The target was a dienelactone hydrolase domain-containing protein from Autobranchia.

Target sequence: MKKFTTMSGEKVTIKSENPKGDLPCIVFDELLAESDKGLVVIQEWWGMNKQIKEEAHDIGKMGNFVTIVPDLYRGKIATDHEEAGHLMSNLDWPGAVKDIRATILHLKSMGCKKVGSLGL

Starting minibinder, 67 residues: MNYLLMFPDAPGGKLTYEVVNGKLRFIFVDDDDEFVIDLPFPAADYDVDPSEDEENGIAFATITRRQ

Co-folded model of the target and the binder:
Amino acid sequence: MKKFTTMSGEKVTIKSENPKGDLPCIVFDELLAESDKGLVVIQEWWGMNKQIKEEAHDIGKMGNFVTIVPDLYRGKIATDHEEAGHLMSNLDWPGAVKDIRATILHLKSMGCKKVGSLGL
Amino acid sequence: MNYLLMFPDAPGGKLTYEVVNGKLRFIFVDDDDEFVIDLPFPAADYDVDPSEDEENGIAFATITRRQ
């Protein structure tokens, strides 16, 4: 399947040690040739929605670095507070840590030498 | 809403912040480089507490929304 590269980011799937399987992510790598810095931007309890992807994109553009958003809910997005609470309470925290570690390692494999994370 | 900004593998690294045009700017510096992160958050809405875990080589900051 051909990857879609757009102004709103590149969809990638990376390997994670989370038993839930492969991790969908959005990468904003427009600045990779100009910077060796990366930031993992972690979703809010809503999931990987349009808002968090736009924020990750904007933050990277403002600071001249690469960003990645791991989809910790693997495609699920909450539309109200009750659903958001259920998704967050059902999150396997040790698995999410493995997912975040996988995204850090992915950024380093792309050439980022310094990687931070920003999340709730 | 609270945020955690964290740089692991940062022995000797220093994380500071300033306010630029009413918004938070974080500056991470180590021996090799400077990493500047401009966040779109209104600085007046947040308390910022930068800190270090020297034992594990981690620089971090908690960014806590004022009620």

Every structure and binding outcome described here came from prediction, and none was measured.

The first step changed the binder's leucine 4 to phenylalanine and methionine 6 to isoleucine. Predicted affinity decreased sharply, and the starting design remained the incumbent. Both residues lay in the binder's first strand, where Leu4 made a backbone-to-backbone hydrogen bond with target Gly119 and Met6 made another with target Ser117. The variant could not be placed reliably on the target. Although such bonds do not involve side chains, a bulky ring or a branch close to the backbone may have hindered the strand pairing.

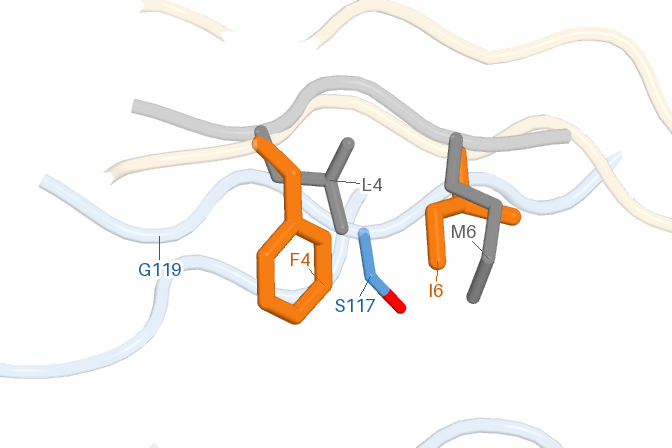
Leucine 4 to phenylalanine and methionine 6 to isoleucine, with old side chains in gray, new ones in orange, and target Ser117 and Gly119 in blue. Each close-up shows one of several predicted models, with close polar atoms joined by dashes; the text counts only contacts that most of the models share.

Leucine 5 to threonine, together with phenylalanine 35 to tyrosine, brought a large decrease in predicted affinity. Binder Leu5 had rested against target Leu118, while Phe35, in the binder's fourth strand, lay among target Lys37, Gly38, Phe65 and Lys114. No dependable complex emerged. Each mutation put a hydroxyl group into a largely nonpolar contact, where shedding its water could have been costly.

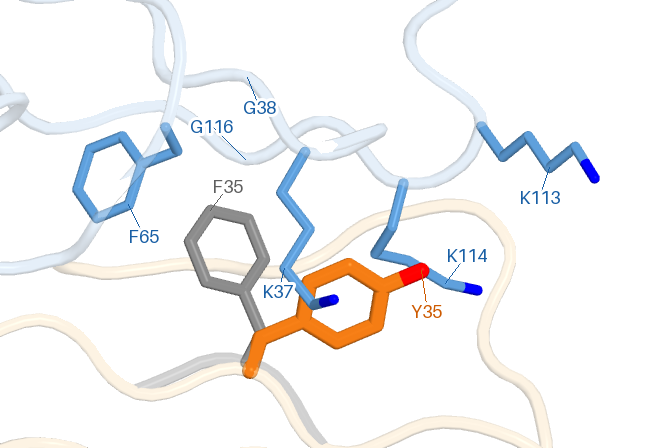
Phenylalanine 35 to tyrosine, overlaid on the earlier pose, near target Lys37, Gly38, Phe65 and Lys114.

When phenylalanine 35 to tyrosine was paired instead with leucine 4 to alanine, predicted affinity decreased. The binding geometry was uncertain, so neither the bond to target Gly119 nor the packing around target Phe65 could be followed. Tyrosine had now appeared in two unfavorable variants, which cast suspicion on it without isolating its effect.

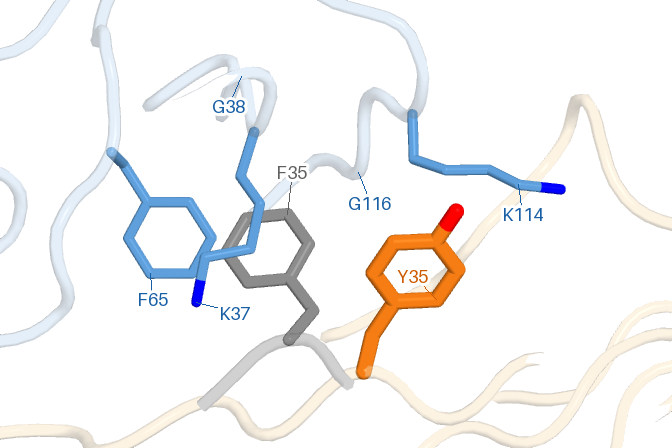
Phenylalanine 35 to tyrosine among target Lys37, Gly38, Phe65, Lys114 and Gly116.

The next step combined methionine 1 to proline with phenylalanine 35 to glutamate, and predicted affinity fell steeply. Met1, at the binder's tip, had touched target Glu44. A glutamate at position 35 might seem suited to target Lys37 and Lys114, but the variant found no convincing bound position. Lysine also offers a long hydrocarbon stem, and those stems, along with target Phe65, may have suited a ring better than a charge.

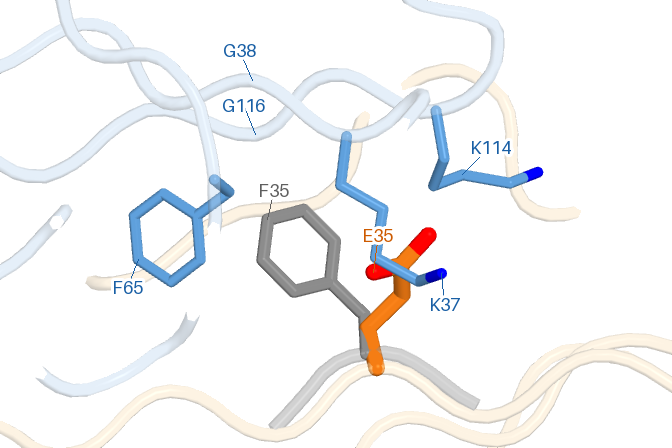
Phenylalanine 35 to glutamate, overlaid on the earlier pose, with target Lys37, Phe65 and Lys114.

Mutating asparagine 2 to tyrosine and phenylalanine 7 to serine lowered predicted affinity. Binder Asn2, in the opening loop, had only grazed target Leu120, whereas Phe7 in the first strand covered target Val115 and Gly116. The new contacts could not be read with confidence. Loss of the large aromatic surface was a plausible cause, though the tyrosine could have contributed.

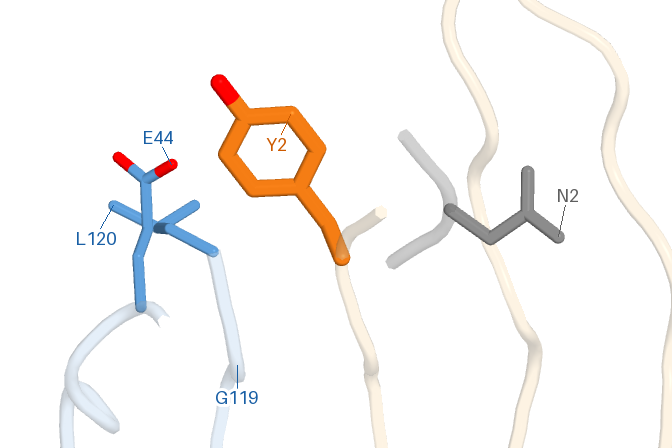
Asparagine 2 to tyrosine, shown with target Glu44, Gly119 and Leu120.

Leucine 5 to valine, made alone, decreased predicted affinity greatly. The leucine had leaned on target Leu118, and with valine the binder had no well-defined placement. Since valine is also hydrophobic but is shorter and branches nearer the backbone, this position appeared to depend on shape as well as nonpolar character.

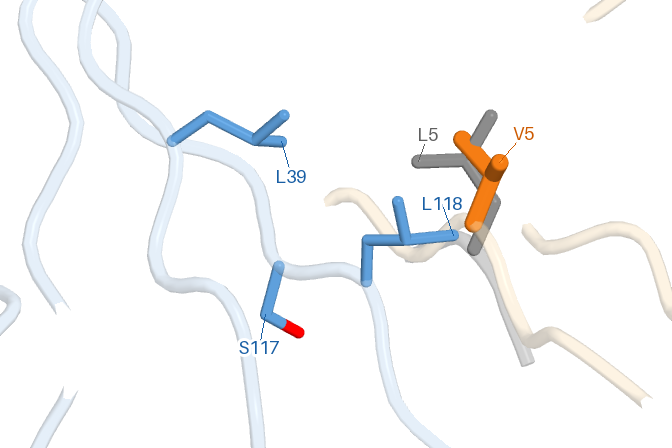
Leucine 5 to valine beside target Leu39, Ser117 and Leu118.

With isoleucine 37 to phenylalanine, predicted affinity increased, and the variant became the incumbent. From the binder's fourth strand, the isoleucine had contacted target Leu39 and Phe65. The phenylalanine kept the contact with Phe65 and reached target Lys37 and Lys114, suggesting that a broad ring fitted well between an aromatic partner and the lysine stems.

The surrounding interface also rearranged. Binder Val36 gained a backbone hydrogen bond to target Lys37, binder Leu39 met target Phe65, and binder Phe41 met target Leu118. In exchange, binder Asp33 lost its salt bridge with target Lys37, and binder Phe35 withdrew from target Gly38 and Phe65.

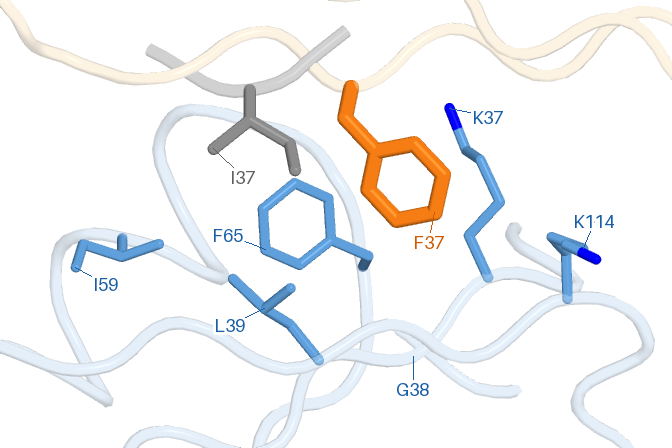
Isoleucine 37 to phenylalanine among target Lys37, Leu39, Phe65 and Lys114.

On this new background, leucine 4 to phenylalanine and leucine 5 to lysine caused a large drop in predicted affinity. The binder shifted, and its first strand slipped by one residue. Lys5 took over the backbone bond to target Gly119 from position 4, Phe7 took over the bond to target Ser117 from Met6, and Phe4 replaced Leu5 against target Leu118. The slip may have kept a hydrophobic group on Leu118 at the expense of the original alignment.

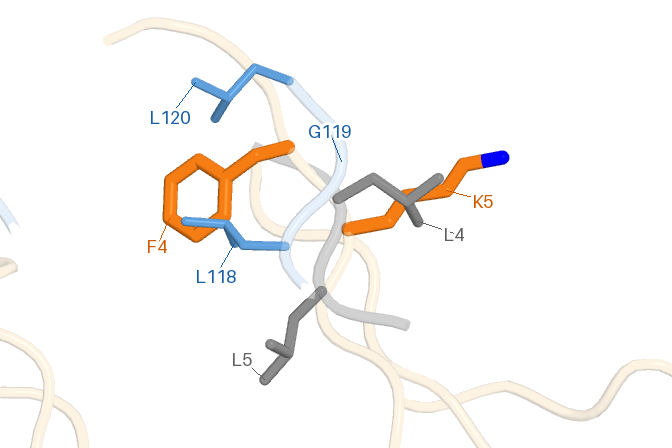
Leucine 4 to phenylalanine and leucine 5 to lysine, with the old binder overlaid on the new pose, near target Leu118, Gly119 and Leu120.

Leucine 5 to isoleucine was then tried with phenylalanine 37 to histidine. Predicted affinity decreased markedly, and no trustworthy pose remained. Histidine offered a smaller, more polar ring to target Lys37, Phe65 and Lys114, while isoleucine brought the same early branching as valine to the position facing target Leu118. Either could have accounted for the loss.

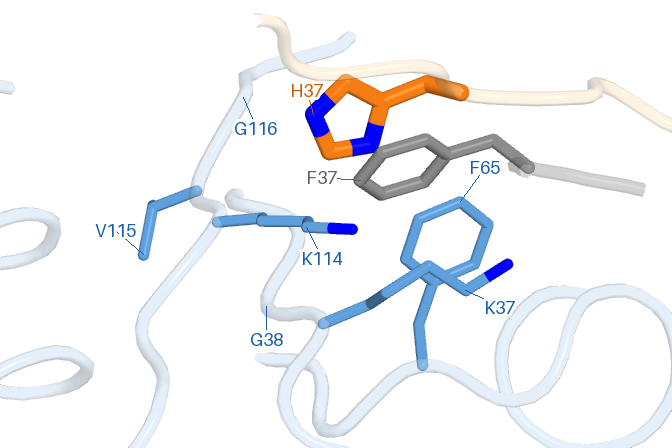
Phenylalanine 37 to histidine, with target Lys37, Phe65 and Lys114.

Aspartate 30 to glutamate left predicted affinity essentially unchanged, and the incumbent was retained. Asp30, in the binder's third strand, made only marginal contact with target Lys114 in the incumbent, and the longer glutamate formed a salt bridge with it. The attraction may have been offset by the cost of displacing water and ordering a more flexible side chain.

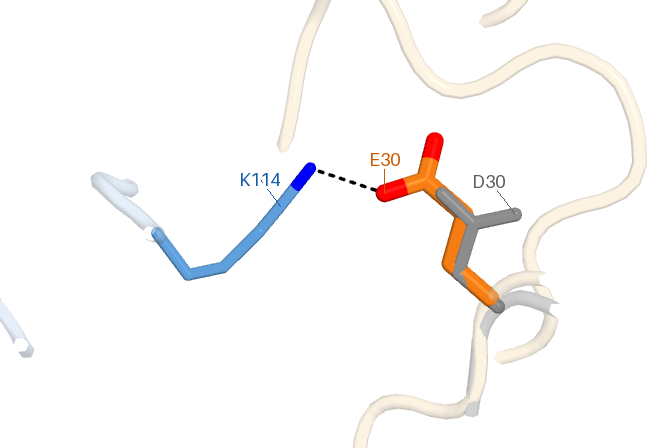
Aspartate 30 to glutamate beside target Lys114.

After tyrosine 3 to leucine and valine 36 to tryptophan, predicted affinity was far lower. Binder Tyr3 had lain against target Leu118 and Leu120, and binder Val36 had supplied the backbone hydrogen bond to target Lys37. The modelled complex was too uncertain to show what replaced them. Valine favors strands, and exchanging it for a much larger residue may have disturbed the fourth strand.

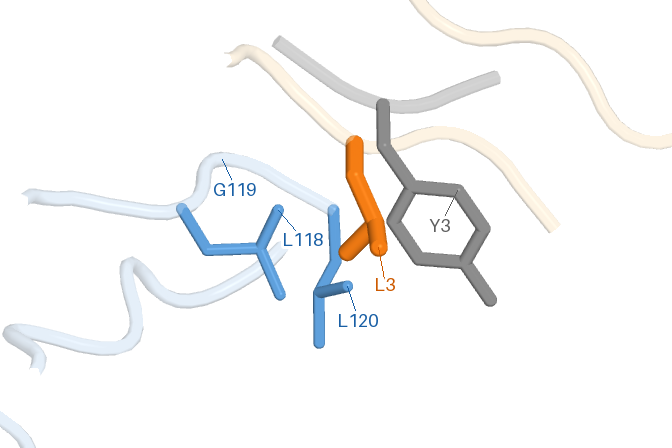
Tyrosine 3 to leucine, overlaid on the earlier pose, with target Leu118, Gly119 and Leu120.

Leucine 4 to tryptophan with leucine 39 to lysine produced a steep decrease in predicted affinity. Binder Leu4 had paired with target Gly119, and binder Leu39, in the loop after the fourth strand, had touched target Phe65. The variant lacked a credible docking arrangement, perhaps because of crowding along the paired strand or a charge beside the target's aromatic ring.

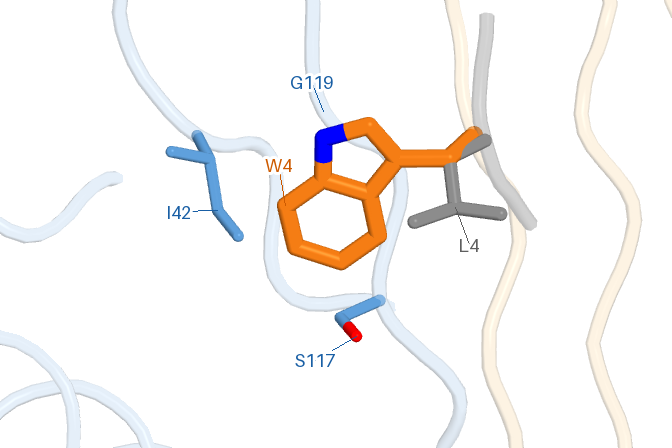
Leucine 4 to tryptophan near target Ile42, Ser117 and Gly119.

The following step changed tyrosine 3 to glutamine and phenylalanine 7 to leucine, and predicted affinity decreased substantially. In the incumbent, Tyr3 met target Leu118 and Leu120, and Phe7 spanned target Lys114, Val115 and Gly116. The variant's contacts were unresolved. A flat ring can lie close over a glycine backbone in a way that leucine may not reproduce, although the paired mutation left the cause open.

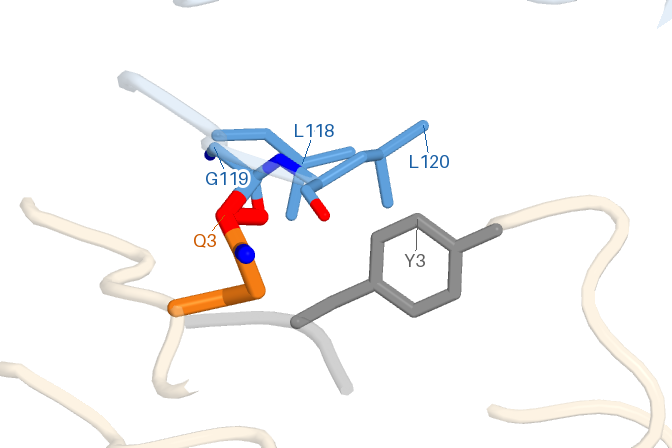
Tyrosine 3 to glutamine alongside target Leu118, Gly119 and Leu120.

Proline 8 to aspartate and phenylalanine 28 to leucine together increased predicted affinity, and both were carried forward. Pro8, in the loop after the binder's first strand, had rested on target Ile104, whereas the aspartate formed a salt bridge with target Arg101. In the binder's third strand, Leu28 preserved the contact that phenylalanine had made with target Lys114. The new charge pair was the most visible difference, but a freer loop or a better fit at position 28 could also have helped.

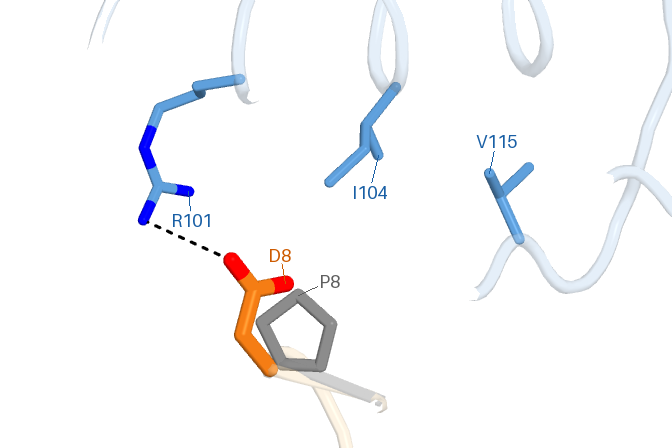
Proline 8 to aspartate, with target Arg101, Ile104 and Val115.

Phenylalanine 7 to histidine, combined with proline 40 to methionine, sent predicted affinity sharply down. Binder Phe7 had covered target Lys114 through Gly116, and binder Pro40 had sat against Ile59 and Met62 on a target helix. No reliable bound structure was obtained. Greater polarity at position 7 and lost loop rigidity at position 40 were both reasonable explanations.

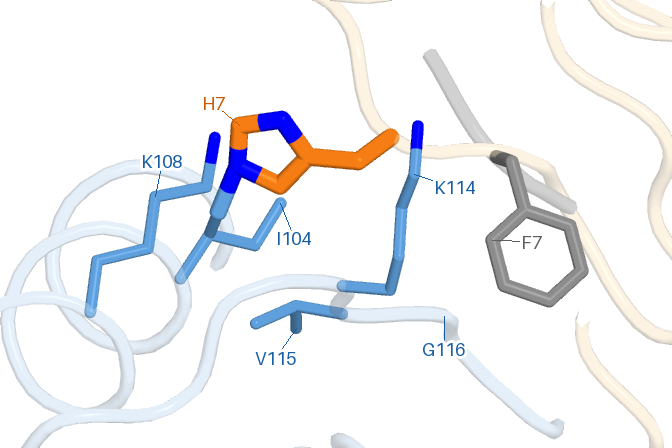
Phenylalanine 7 to histidine near target Lys114, Val115 and Gly116.

Lysine 23 to leucine and threonine 62 to arginine made no appreciable difference to predicted affinity, and neither was kept. These positions, in the binder's third and sixth strands, had no persistent contact with the target before or after mutation, which probably explained their tolerance of changes in charge.

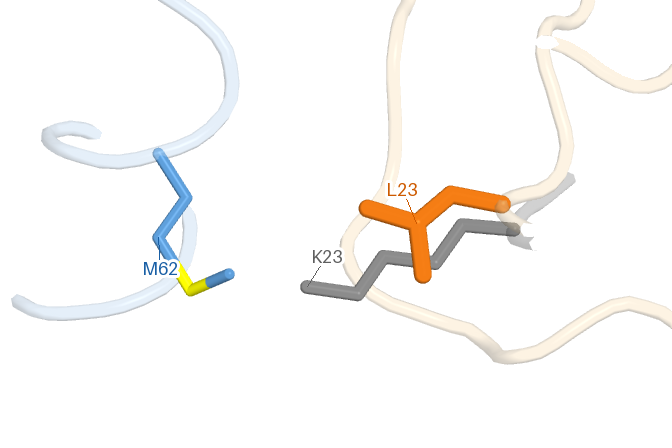
Lysine 23 to leucine, shown with target Met62.

When methionine 6 to leucine accompanied aspartate 8 to leucine, predicted affinity decreased. The backbone bond from binder position 6 to target Ser117 survived. Leu8, however, gave up the salt bridge with target Arg101 and only brushed target Ile104. A nonpolar side chain left with little to cover may have been unfavorable, though an effect at position 6 could not be excluded.

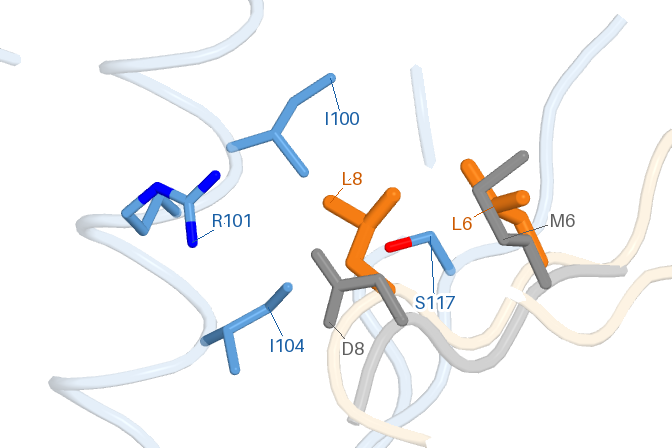
Methionine 6 to leucine and aspartate 8 to leucine, with target Arg101, Ile104 and Ser117.

Tyrosine 3 to proline and methionine 6 to glutamine raised predicted affinity, giving a new incumbent. Gln6 maintained the backbone bond to target Ser117, while Pro3 only skimmed target Leu118, Gly119 and Leu120. Binder Phe37 gained contact with target Leu39. Meanwhile, binder Met1 parted from target Glu44, binder Leu5 from target Leu118, and binder Asp8 from target Arg101, so that salt bridge was evidently dispensable here. These contacts did not explain the gain. Proline may have stiffened the approach to the first strand, or glutamine may have suited its surroundings better.

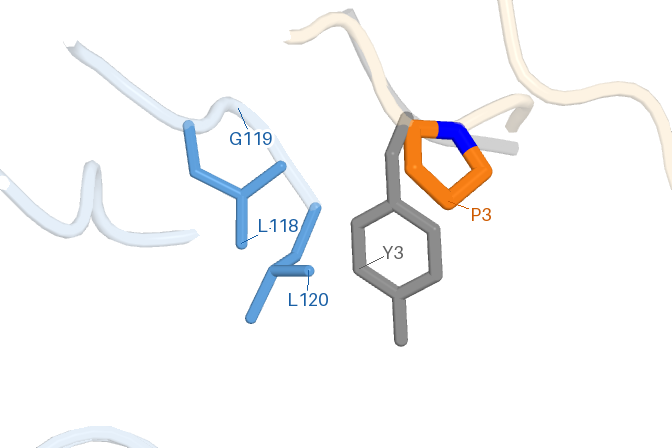
Tyrosine 3 to proline beside target Leu118, Gly119 and Leu120.

Aspartate 9 to glutamate led to a large decrease in predicted affinity, and the incumbent stood. Both versions of this binder loop residue formed a salt bridge with target Lys108, but with glutamate the binder sat differently on the target. The extra methylene group may have made that bridge incompatible with the best fit elsewhere.

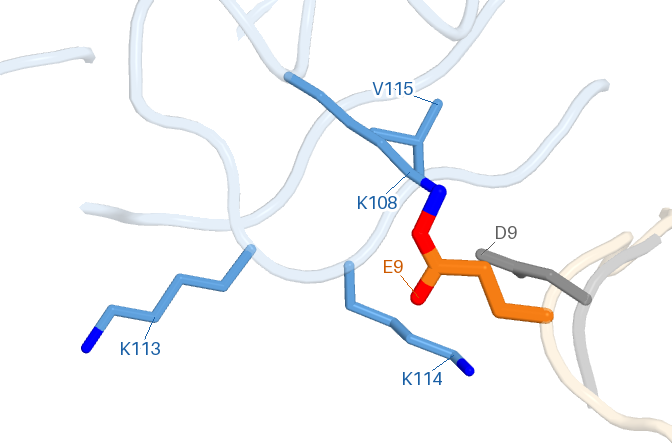
Aspartate 9 to glutamate, with target Lys108, Lys113, Lys114 and Val115.

The best design overall thus carried tyrosine 3 to proline, methionine 6 to glutamine, proline 8 to aspartate, phenylalanine 28 to leucine and isoleucine 37 to phenylalanine. Its predicted affinity was far higher than that of the starting design, and its interface was modelled with confidence.

Final sequence: MNPLLQFDDAPGGKLTYEVVNGKLRFILVDDDDEFVFDLPFPAADYDVDPSEDEENGIAFATITRRQ

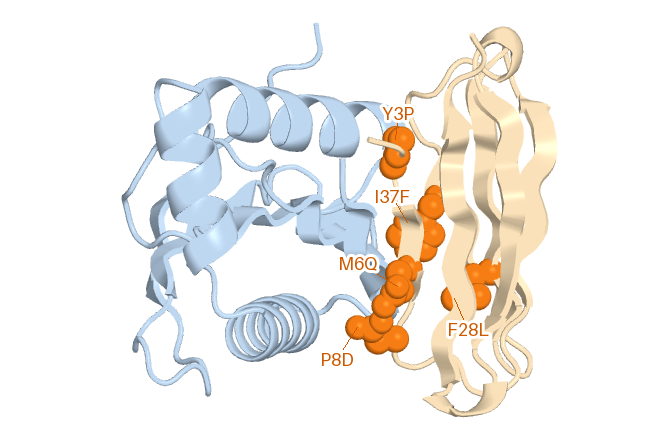
The whole final complex, with the target in pale blue, the binder in pale orange, and side chains that differ from the start as orange spheres.

The predictions favored a binder whose first strand paired with the target in a fixed alignment, position 4 bonding to target Gly119 and position 6 to target Ser117. Along that strand they favored leucine at 4 and 5 and phenylalanine at 7, with methionine or glutamine accepted at 6. Every variant that replaced Leu4, Leu5 or Phe7 lost predicted affinity, although only Leu5 was tested alone.

The other main anchor was hydrophobic. Phenylalanine was preferred at binder position 37, against target Lys37, Leu39, Phe65 and Lys114, and was the only gain traced to a single mutation. Around it, binder Val36 bonded to target Lys37, binder Leu28 and Phe35 met target Lys114, and binder Leu39, Pro40 and Phe41 covered nonpolar target surface that included Phe65, Ile59 and Leu118. Acidic residues complemented the target's lysines, with aspartate specifically favored at binder position 9 opposite Lys108, and either acid accepted at 30 opposite Lys114.

The predictions argued against polar or charged replacements at the main hydrophobic contacts and against bulky rings at binder positions 4 and 36, though that evidence came from paired mutations. They also warned against assuming that a conservative mutation was harmless, since one carbon fewer at position 5, or one more at position 9, was enough to decrease predicted affinity sharply.